# Reading a minibinder's interface with RsfS

Our target was the ribosomal silencing factor RsfS from Bacteroidota: MVNNPVAKVQSSSKELDSTKLADIIIESIQEKKGCEIIKMDLRRVTGAICDYFIICHGNSHIQVDAIASFVEEEVKNKTSLIAKPKEGYENKQWILLDYFDVVVHVFIPEFREFYDLEGLWADANTSNIKESISPLKQVKT

Our starting design was this 82-residue minibinder: SNNLTELEKQIIQLKMRFLIWLLRRTIKRMRLKKDVDEEELAELEYYIDFLEELLKNDEVASPEDIERTKEAIMRIAKRLGQ

Structure prediction before any mutation:
């Protein structure tokens, strides 16, 4: 069955939208080689303003833009959702994409270190998402 | 603020813009849930105005003001999230 935009809310539950949306976003970030991908599950945090924060960084302004733009493209193609608001495209140092139940943050690394998003919701269930599989290097003799 | 490098000031101002986004997001969630407390709304709008005025003047919020803003957001969002 195709995911029909007309039927996206037929179930009255947001469970399908936010969890699936987070997965789509994470896969999109992985495709563009986003670094240090963090999924913060806020659903059990009383007082949370959304279901998930998805956080990563790109190693250049070009990569930050590419990650954020690809996330927007994939989400629009697969769900028809448009981020509102968007923040940070001016300098591409931090881009925020607000999908209401899921919010995406893409940083340049130096701004991620000073902008302690993970600490703001310290009791969130945080998962480190692997950016790519690179098991071992030269540790073997 | 007098000892801040330009980079450090920019990072604090990014944090302030993030807080304004959180404040507005909390108001939006409050209205969508149809659970609007007038005192809570006034508090959130106060912090938005406070942070926006600092940004307009190219200033930064103190660590204490940032913490107070975060605590207000968390307290009110906690009531909304049940």
């Amino acid at each position: 069955m195709v995911n029909n935009p007309v039927a996206k809310v037929q179930s009255s539950s947001k469970e399908l939208d936010s969890t699936k949306l987070a997965d789509i976003i994470i896969e999109s970030i992985q495709e563009k080689k986003g670094c240090e991908i963090i999924k913060m599950d806020l659903r059990r945090v009383t007082g949370a303003i959304c279901d998930y924060f998805i956080i990563c960084h790109g190693n250049s302004h070009i990569q930050v833009d590419a990650i954020a733009s690809f996330v927007e493209e994939e989400v629009k193609n697969k769900t028809s959702l448009i981020a509102k608001p968007k923040e940070g495209y001016e300098n591409k140092q931090w881009i925020l994409l607000d999908y209401f139940d899921v919010v995406v943050h893409v940083f340049i690394p130096e701004f991620r270190e000073f902008y302690d998003l993970e600490g703001l919701w310290a009791d969130a269930n945080t998962s480190n998402i692997k950016e790519s599989i690179s098991p071992l290097k030269q540790v073997k003799t | 603020s007098n000892n801040l490098t330009e980079l450090e000031k920019q990072i604090i101002q990014l944090k302030m813009r993030f807080l304004i986004w959180l404040l507005r997001r909390t108001i939006k969630r409050m209205r969508l849930k149809k659970d609007v407390d007038e005192e809570e709304l006034a508090e959130l709008e106060y912090y938005i105005d406070f942070l926006e005025e600092l940004l307009k003047n190219d200033e930064v919020a103190s660590p204490e003001d940032i913490e107070r803003t975060k605590e207000a957001i968390m307290r009110i969002a906690k009531r909304l999230g049940q």

Let me show you the site. Helix 1 of the binder ran from target Phe111 and Phe114, across strands bearing target Trp94, Leu96 and Asp98, to target loop residues Ile49 and Phe100. Helix 3 met target Thr46, Gly47, Leu120 and Trp121.

Nothing was assayed: every structure and every effect on binding came from a model's prediction. Each mutant was made from the running best and compared with it.

## Along helix 1

Consider p.Ile11Gln with p.Arg29Ile. Binder Ile11 had rested against target Phe111 and Phe114, while binder Arg29 had touched target Ile49 and hydrogen-bonded to its backbone. Relative to the start, predicted affinity was greatly raised, and this mutant became the running best.

Gln11 kept target Phe111 and added a hydrogen bond to the backbone of target Glu110. Ile29 lay against target Ile49 without the old bond, and binder Lys15 eased away from target Tyr115. A new polar anchor or a better hydrophobic match may have helped, but we could not separate them.

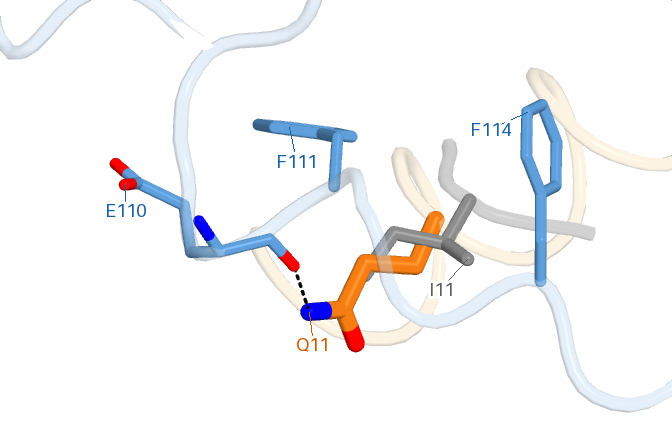
The p.Ile11Gln substitution, with the old side chain gray, the new one orange, and target Glu110, Phe111 and Phe114 blue. Throughout, dashed lines are the polar contacts of just the one model drawn; some don't hold up in repeat predictions, and the text doesn't count them.

Next came p.Lys15Thr with p.Arg25His. Binder Lys15 had only grazed target Glu113 and Tyr115. Binder Arg25 had formed a salt bridge with target Asp98, and had lain against target Ile49 and Phe100, hydrogen-bonding to both backbones. In silico, the pair lowered affinity.

Thr15 remained marginal. His25 kept the loop contacts but offered target Asp98 a hydrogen bond, while binder Lys28 picked up a salt bridge to it. A shorter, mostly neutral histidine was plausibly a poorer partner for that carboxylate.

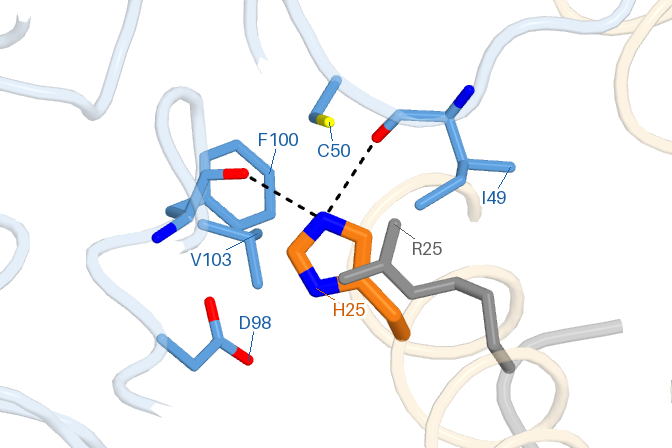
The p.Arg25His substitution beside target Ile49, Asp98 and Phe100.

Now take p.Lys15Met with p.Trp21Met. Binder Lys15 had skimmed target Glu113 and Tyr115, whereas binder Trp21 had nestled among target Ile49, Phe53, Leu96, Asp98 and Val103, hydrogen-bonding to Asp98. Introducing the pair sharply decreased predicted affinity.

No reliable pose emerged, so the new contacts were unknown. Methionine lacks both the broad ring and the hydrogen-bond donor of tryptophan, which makes position 21 my suspect.

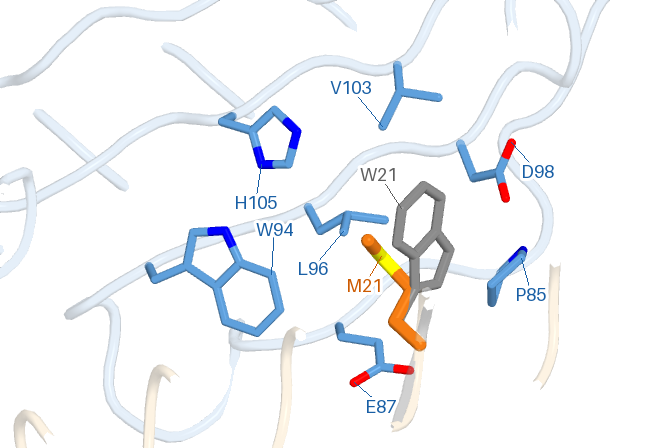
The p.Trp21Met substitution, laid onto the earlier design's pose, near target Leu96, Asp98 and Val103.

Another mutant combined p.Arg25Met and p.Lys70Gln. Binder Arg25 had tied together target Asp98, Ile49 and Phe100; binder Lys70, on helix 3, had leaned on target Leu120. These substitutions were expected to lower affinity greatly.

The binder could not be placed with confidence. Methionine preserves a long, flexible chain but carries no charge, so losing the salt bridge was one likely cost.

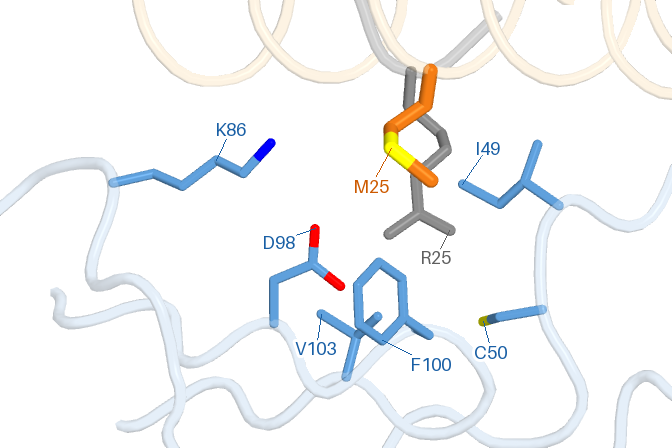
The p.Arg25Met substitution with target Ile49, Asp98 and Phe100.

Consider p.Trp21Ile with p.Arg25Leu. Binder Trp21 had covered the patch around target Leu96, and both it and binder Arg25 had engaged target Ile49 and Asp98. Relative to the running best, modelled affinity was much lower.

The pose was uncertain. Both replacements were purely hydrophobic, so target Asp98 presumably lost two polar partners at once.

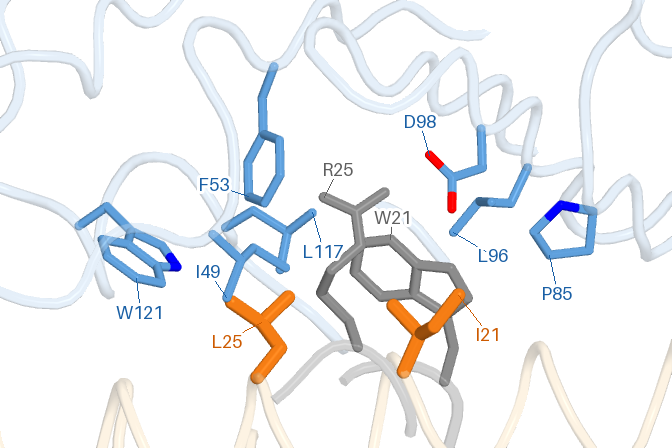
The p.Trp21Ile and p.Arg25Leu substitutions amid target Ile49, Phe53, Leu96 and Asp98.

## The central patch and its borders

We turn to p.Leu22Val with p.Lys28Glu. Binder Leu22 had touched target Ile49 and Trp121, and binder Lys28 had lain along target Phe100. In silico, the pair left affinity about the same, and it was not carried forward.

Both new side chains kept those contacts. Salt bridges appeared from Glu28 to target Lys84 and from binder Lys15 to target Asp116, but binder Arg25 now sat near the like charge of target Lys84. Gains and costs may have cancelled.

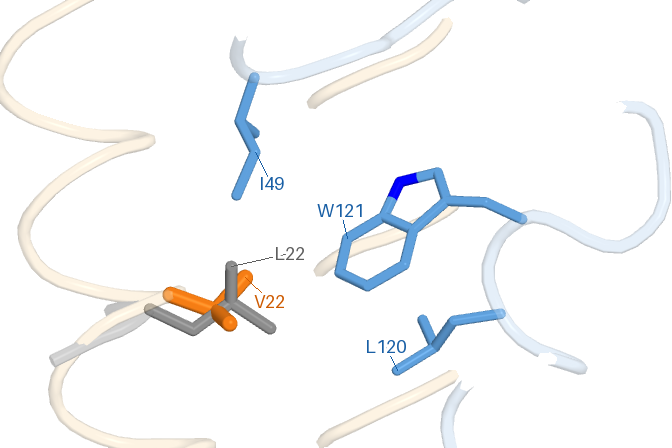
The p.Leu22Val substitution beside target Ile49, Leu120 and Trp121.

Then came p.Arg25Tyr with p.Lys78Met. Binder Arg25 had bonded to target Asp98 and the neighbouring loops, while binder Lys78, on helix 3, had just brushed target Thr46 and Gly47. Introducing the pair decreased computed affinity by a wide margin.

There was no trustworthy pose to inspect. Tyrosine can donate a hydrogen bond, but its rigid, neutral ring probably could not stand in for a flexible cation.

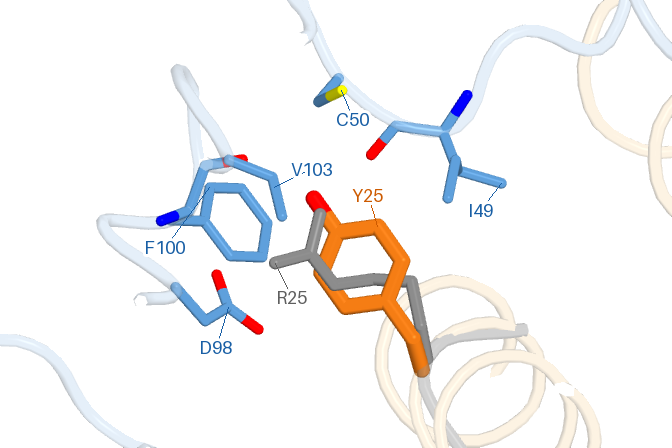
The p.Arg25Tyr substitution, laid onto the earlier design's pose, near target Ile49, Asp98 and Phe100.

The next mutant carried p.Leu23Met and p.Lys70Glu. Binder Leu23, on helix 1, had made no steady target contact; binder Lys70 had rested on target Leu120. The pair was expected to lower affinity.

Met23 still had no steady partner and Glu70 still met target Leu120, while binder Ile12 and Lys15 gained contacts with target Phe114 and Tyr115, respectively. These contacts did not explain the loss. The charge reversal may have been unfavorable near target Asp116.

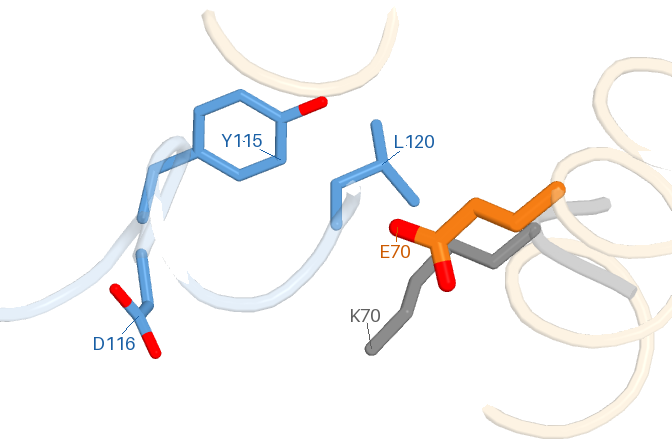
The p.Lys70Glu substitution with target Tyr115, Asp116 and Leu120.

Consider p.Arg17Tyr with p.Arg25Ile. Binder Arg17 had scarcely reached target Trp94, while binder Arg25 had held target Asp98, Ile49 and Phe100. Relative to the running best, predicted affinity fell steeply.

No dependable arrangement was found. An isoleucine side chain can form neither a salt bridge nor hydrogen bonds, which again pointed toward position 25, without clearing Tyr17.

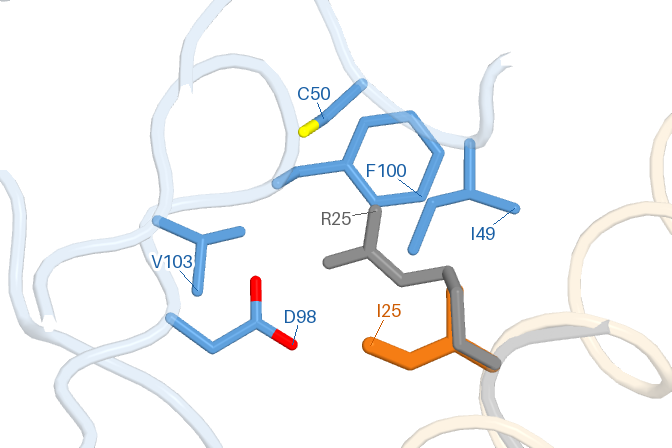
The p.Arg25Ile substitution, laid onto the earlier design's pose, beside target Ile49, Asp98 and Phe100.

Now take p.Arg25Phe with p.Ala77His. Binder Arg25 had linked target Asp98 with the loops, and binder Ala77, on helix 3, had sat against target Gly47. In silico, the pair lowered affinity drastically.

The complex was too uncertain to read. Phenylalanine might seem a good neighbour for target Phe100, but any such packing apparently could not repay the lost polar bonds. His77 may also have crowded the target loop.

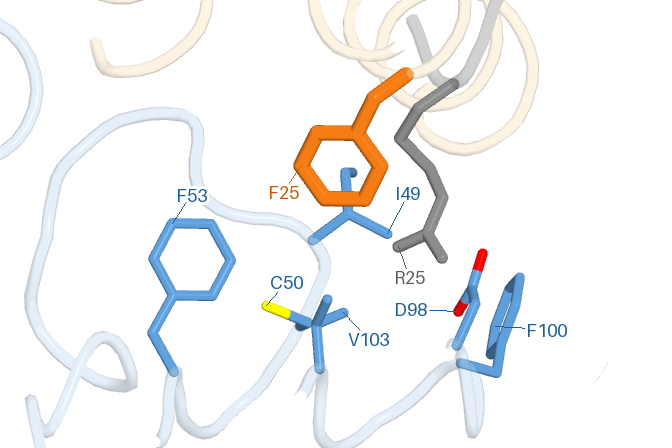
The p.Arg25Phe substitution among target Ile49, Phe53, Asp98 and Phe100.

Early in helix 1 came p.Leu7Trp with p.Leu14Met. Binder Leu7 had touched target Phe111, and binder Leu14 had fitted among target Trp94, Phe107 and Phe111. Introducing the pair decreased predicted affinity.

Trp7 only grazed target Glu110, Met14 lost target Phe107, and binder Gln10 came away from target Phe111. The leucines seemed to match this aromatic surface better than the bulkier or longer replacements.

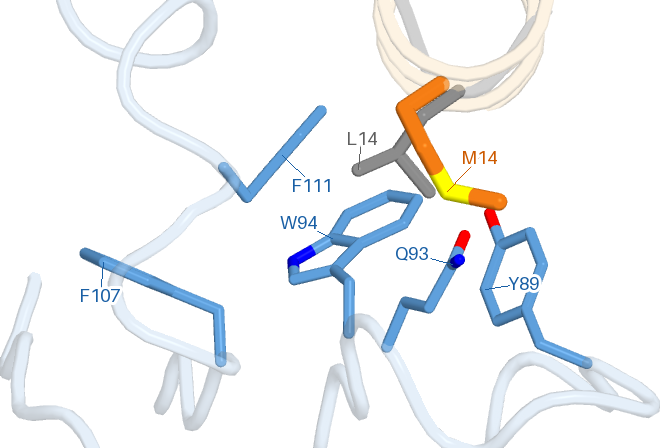
The p.Leu14Met substitution beside target Trp94, Phe107 and Phe111.

Another mutant joined p.Arg17Gln to p.Leu32Phe. Binder Arg17 had lightly touched target Trp94, and binder Leu32 had rested against target Phe100. These substitutions were expected to lower affinity.

Gln17 stayed at the fringe of target Trp94, while Phe32 found no steady partner. Losing the contact with target Phe100 was a plausible cause, though the charge removed at position 17 could also have mattered.

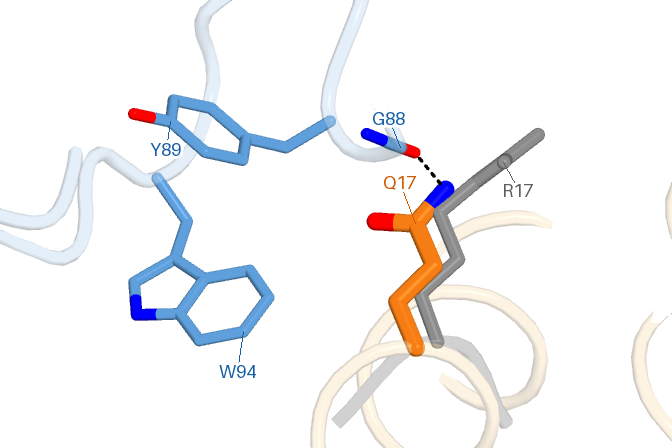
The p.Arg17Gln substitution near target Gly88, Tyr89 and Trp94.

## Around target Asp98 and Ile49

Consider p.Arg25Lys with p.Thr26Val. Binder Arg25 had paired with target Asp98 and bonded to the backbones of target Ile49 and Phe100; binder Thr26 had merely brushed that Ile49. Relative to the running best, predicted affinity was raised, and both substitutions were carried forward.

Lys25 lay against all three target residues, keeping the salt bridge and the bond to Phe100 but giving up the bond to Ile49. Val26 remained peripheral. Lysine apparently supplied the charge that mattered, and valine may have suited the hydrophobic surroundings, but neither could claim the gain alone.

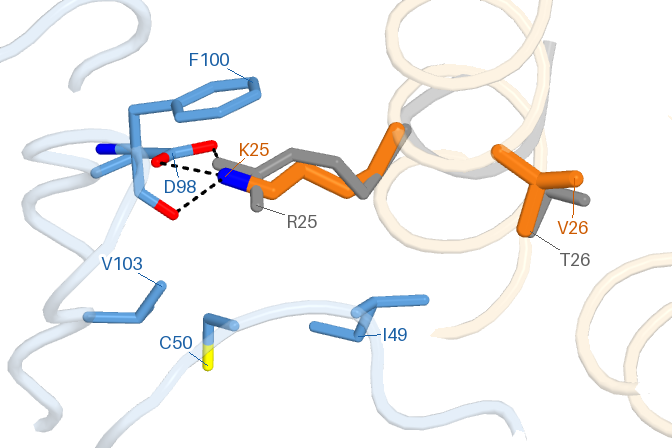
The p.Arg25Lys and p.Thr26Val substitutions with target Ile49, Asp98 and Phe100.

Next came p.Lys25Arg with p.Ala77Arg. Binder Lys25 had engaged target Ile49, Asp98 and Phe100, and binder Ala77 had abutted target Gly47. In silico, the pair lowered affinity.

Arg25 recovered its earlier contacts. Arg77 touched target Gly47 and Ile49 and hydrogen-bonded to the backbones of target Thr46 and Leu120. Notice that the contacts alone would not have foretold this result. Perhaps ordering and desolvating the arginines cost more than their bonds returned.

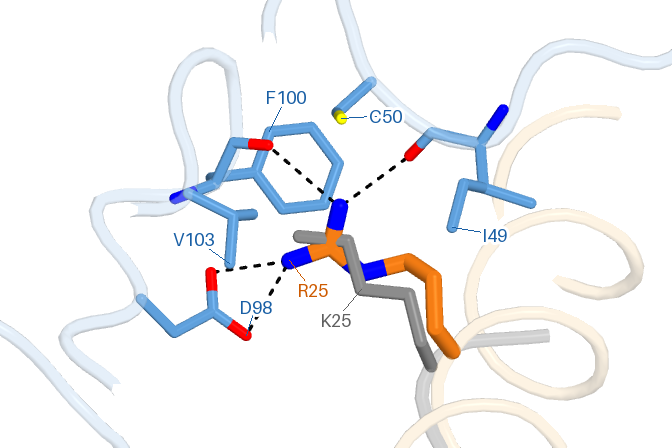
The p.Lys25Arg substitution beside target Ile49, Asp98 and Phe100.

Now take p.Trp21Glu with p.Met74Trp. Binder Trp21 had covered the hydrophobic patch around target Leu96 and bonded to target Asp98; binder Met74, on helix 3, had hardly reached target Leu120. Introducing the pair greatly decreased modelled affinity.

No convincing pose was obtained. Glutamate would have brought a negative charge onto a greasy surface beside an aspartate, a likely mismatch, although the bulk of Trp74 might have contributed.

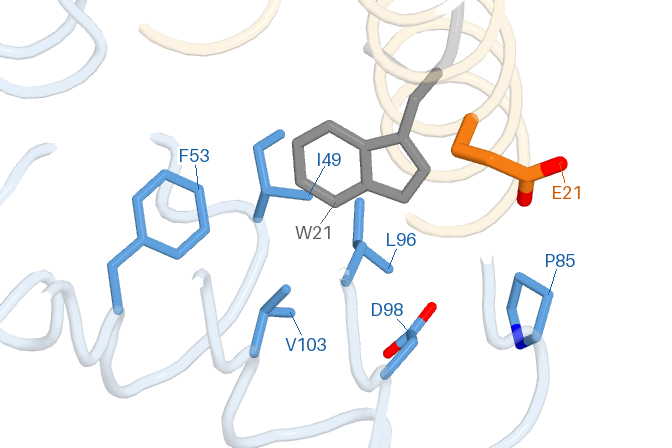
The p.Trp21Glu substitution among target Ile49, Phe53, Leu96 and Asp98.

## Facing target Trp94 and Tyr115

The next mutant carried p.Phe18Leu and p.Leu22Ala. Binder Phe18 had contacted target Trp94, His105, Phe114 and Leu117, and binder Leu22 had met target Ile49 and Trp121. The pair was expected to raise affinity, and this mutant became the running best.

Leu18 settled against target Trp94, Tyr115 and Leu117, Ala22 had no steady target contact, and binder Arg17 now rested on target Trp94. Smaller side chains may have let the helix seat more comfortably, though their separate effects were unknown.

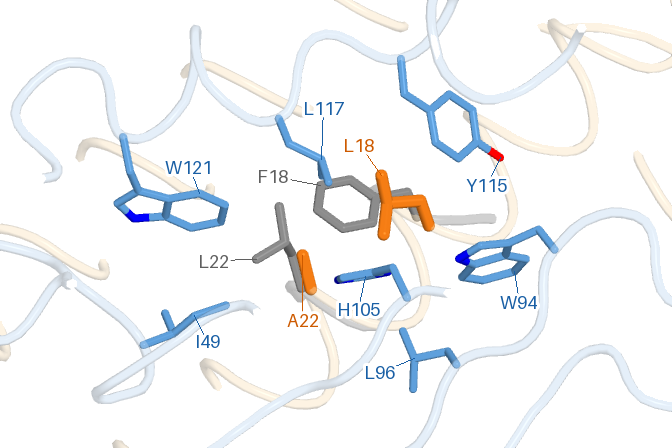
The p.Phe18Leu and p.Leu22Ala substitutions with target Ile49, Trp94, Tyr115, Leu117 and Trp121.

Consider p.Arg17Gly with p.Lys25His. Binder Arg17 had leaned on target Trp94, and binder Lys25 had formed the salt bridge to target Asp98. Relative to the running best, computed affinity was far lower.

The binder's placement was unresolved. Histidine at 25 had kept a pose in an earlier mutant, so the larger loss here may have reflected the changed background, or glycine loosening the helix and removing a contact.

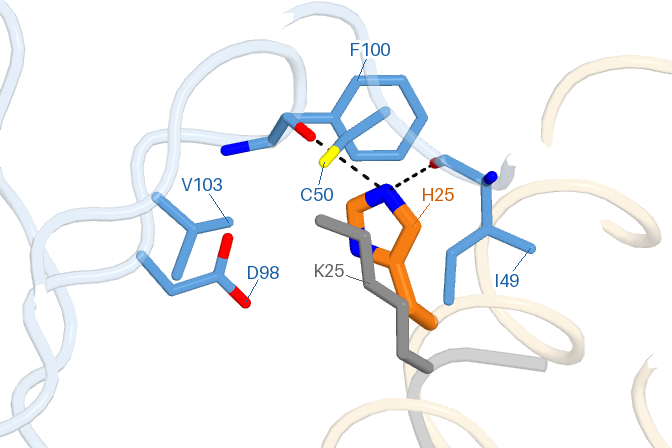
The p.Lys25His substitution near target Ile49, Asp98 and Phe100.

Then came p.Gln11Met with p.Lys15Tyr. Binder Gln11 had bonded to the backbone of target Glu110 and touched target Phe111 and Phe114; binder Lys15 had skimmed target Phe114 and Tyr115. In silico, the pair lowered affinity.

Met11 kept both phenylalanines, Tyr15 lay against target Tyr115, and both made backbone hydrogen bonds to that tyrosine. Binder Leu14 also reached target Asn91. However, the bond to target Glu110 disappeared and binder Gln10 left target Phe111, losses that may have outweighed the additions.

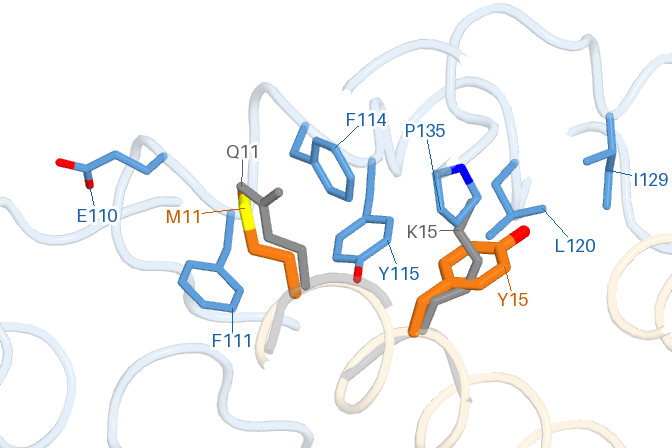
The p.Gln11Met and p.Lys15Tyr substitutions, with the old binder laid onto the new pose, beside target Glu110, Phe111, Phe114 and Tyr115.

Another mutant combined p.Leu18Gln and p.Leu32Glu. Binder Leu18 had touched target Trp94, Tyr115 and Leu117, and binder Leu32 had met target Phe100. Introducing the pair decreased predicted affinity.

Gln18 kept the two aromatic partners but lost target Leu117, while Glu32 stayed on target Phe100. Both placed polar groups against hydrophobic surface, probably shedding water for little return.

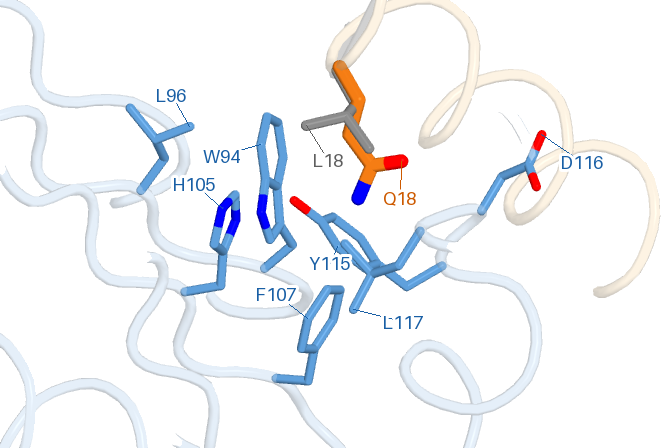
The p.Leu18Gln substitution among target Trp94, Tyr115 and Leu117.

## The whole interface

The best design overall carried p.Ile11Gln, p.Phe18Leu, p.Leu22Ala, p.Arg25Lys, p.Thr26Val and p.Arg29Ile. It was predicted to bind far better than the start, with a confidently modelled interface.

Here is its sequence: SNNLTELEKQQIQLKMRLLIWALRKVIKIMRLKKDVDEEELAELEYYIDFLEELLKNDEVASPEDIERTKEAIMRIAKRLGQ

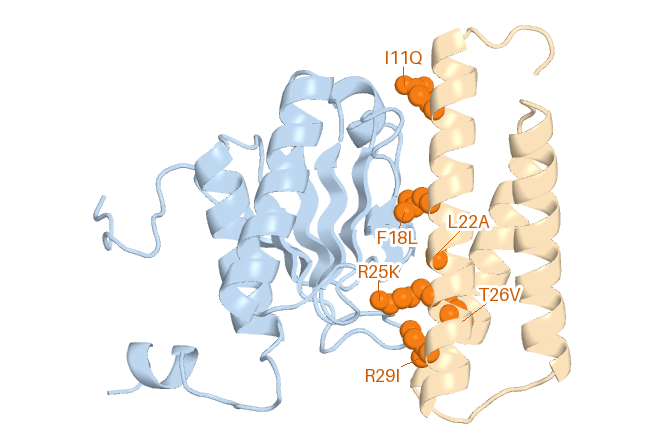
The whole final complex, with the target pale blue, the binder pale orange, and side chains that differ from the start as orange spheres.

So what did this target want from a binder? Because substitutions came in pairs, each preference is an inference. At the centre, the predictions favored binder Trp21, covering the hydrophobic strands and hydrogen-bonding to target Asp98, together with a flexible cation at binder position 25 for the same aspartate. Both lysine and arginine served there, with lysine in the best design.

Around that centre, they favored binder Gln11 for the backbone of target Glu110, leucines at binder positions 14 and 18 for the aromatic surface around target Trp94, and binder Ile29 and Leu32 for the loops bearing target Ile49 and Phe100. Binder position 22 could be small, and helix 3 did best keeping Lys70 and Ala77.

Above all, the predictions argued against replacing binder Trp21 or removing the positive charge at 25. They also disfavored mutants with polar groups at binder positions 18 and 32, glycine at 17, an acid at 70, or extra bulk at 7, 32 or 77. Added contacts alone were a poor guide: what the predictions favored was side chains matched in size and charge to the surface they faced.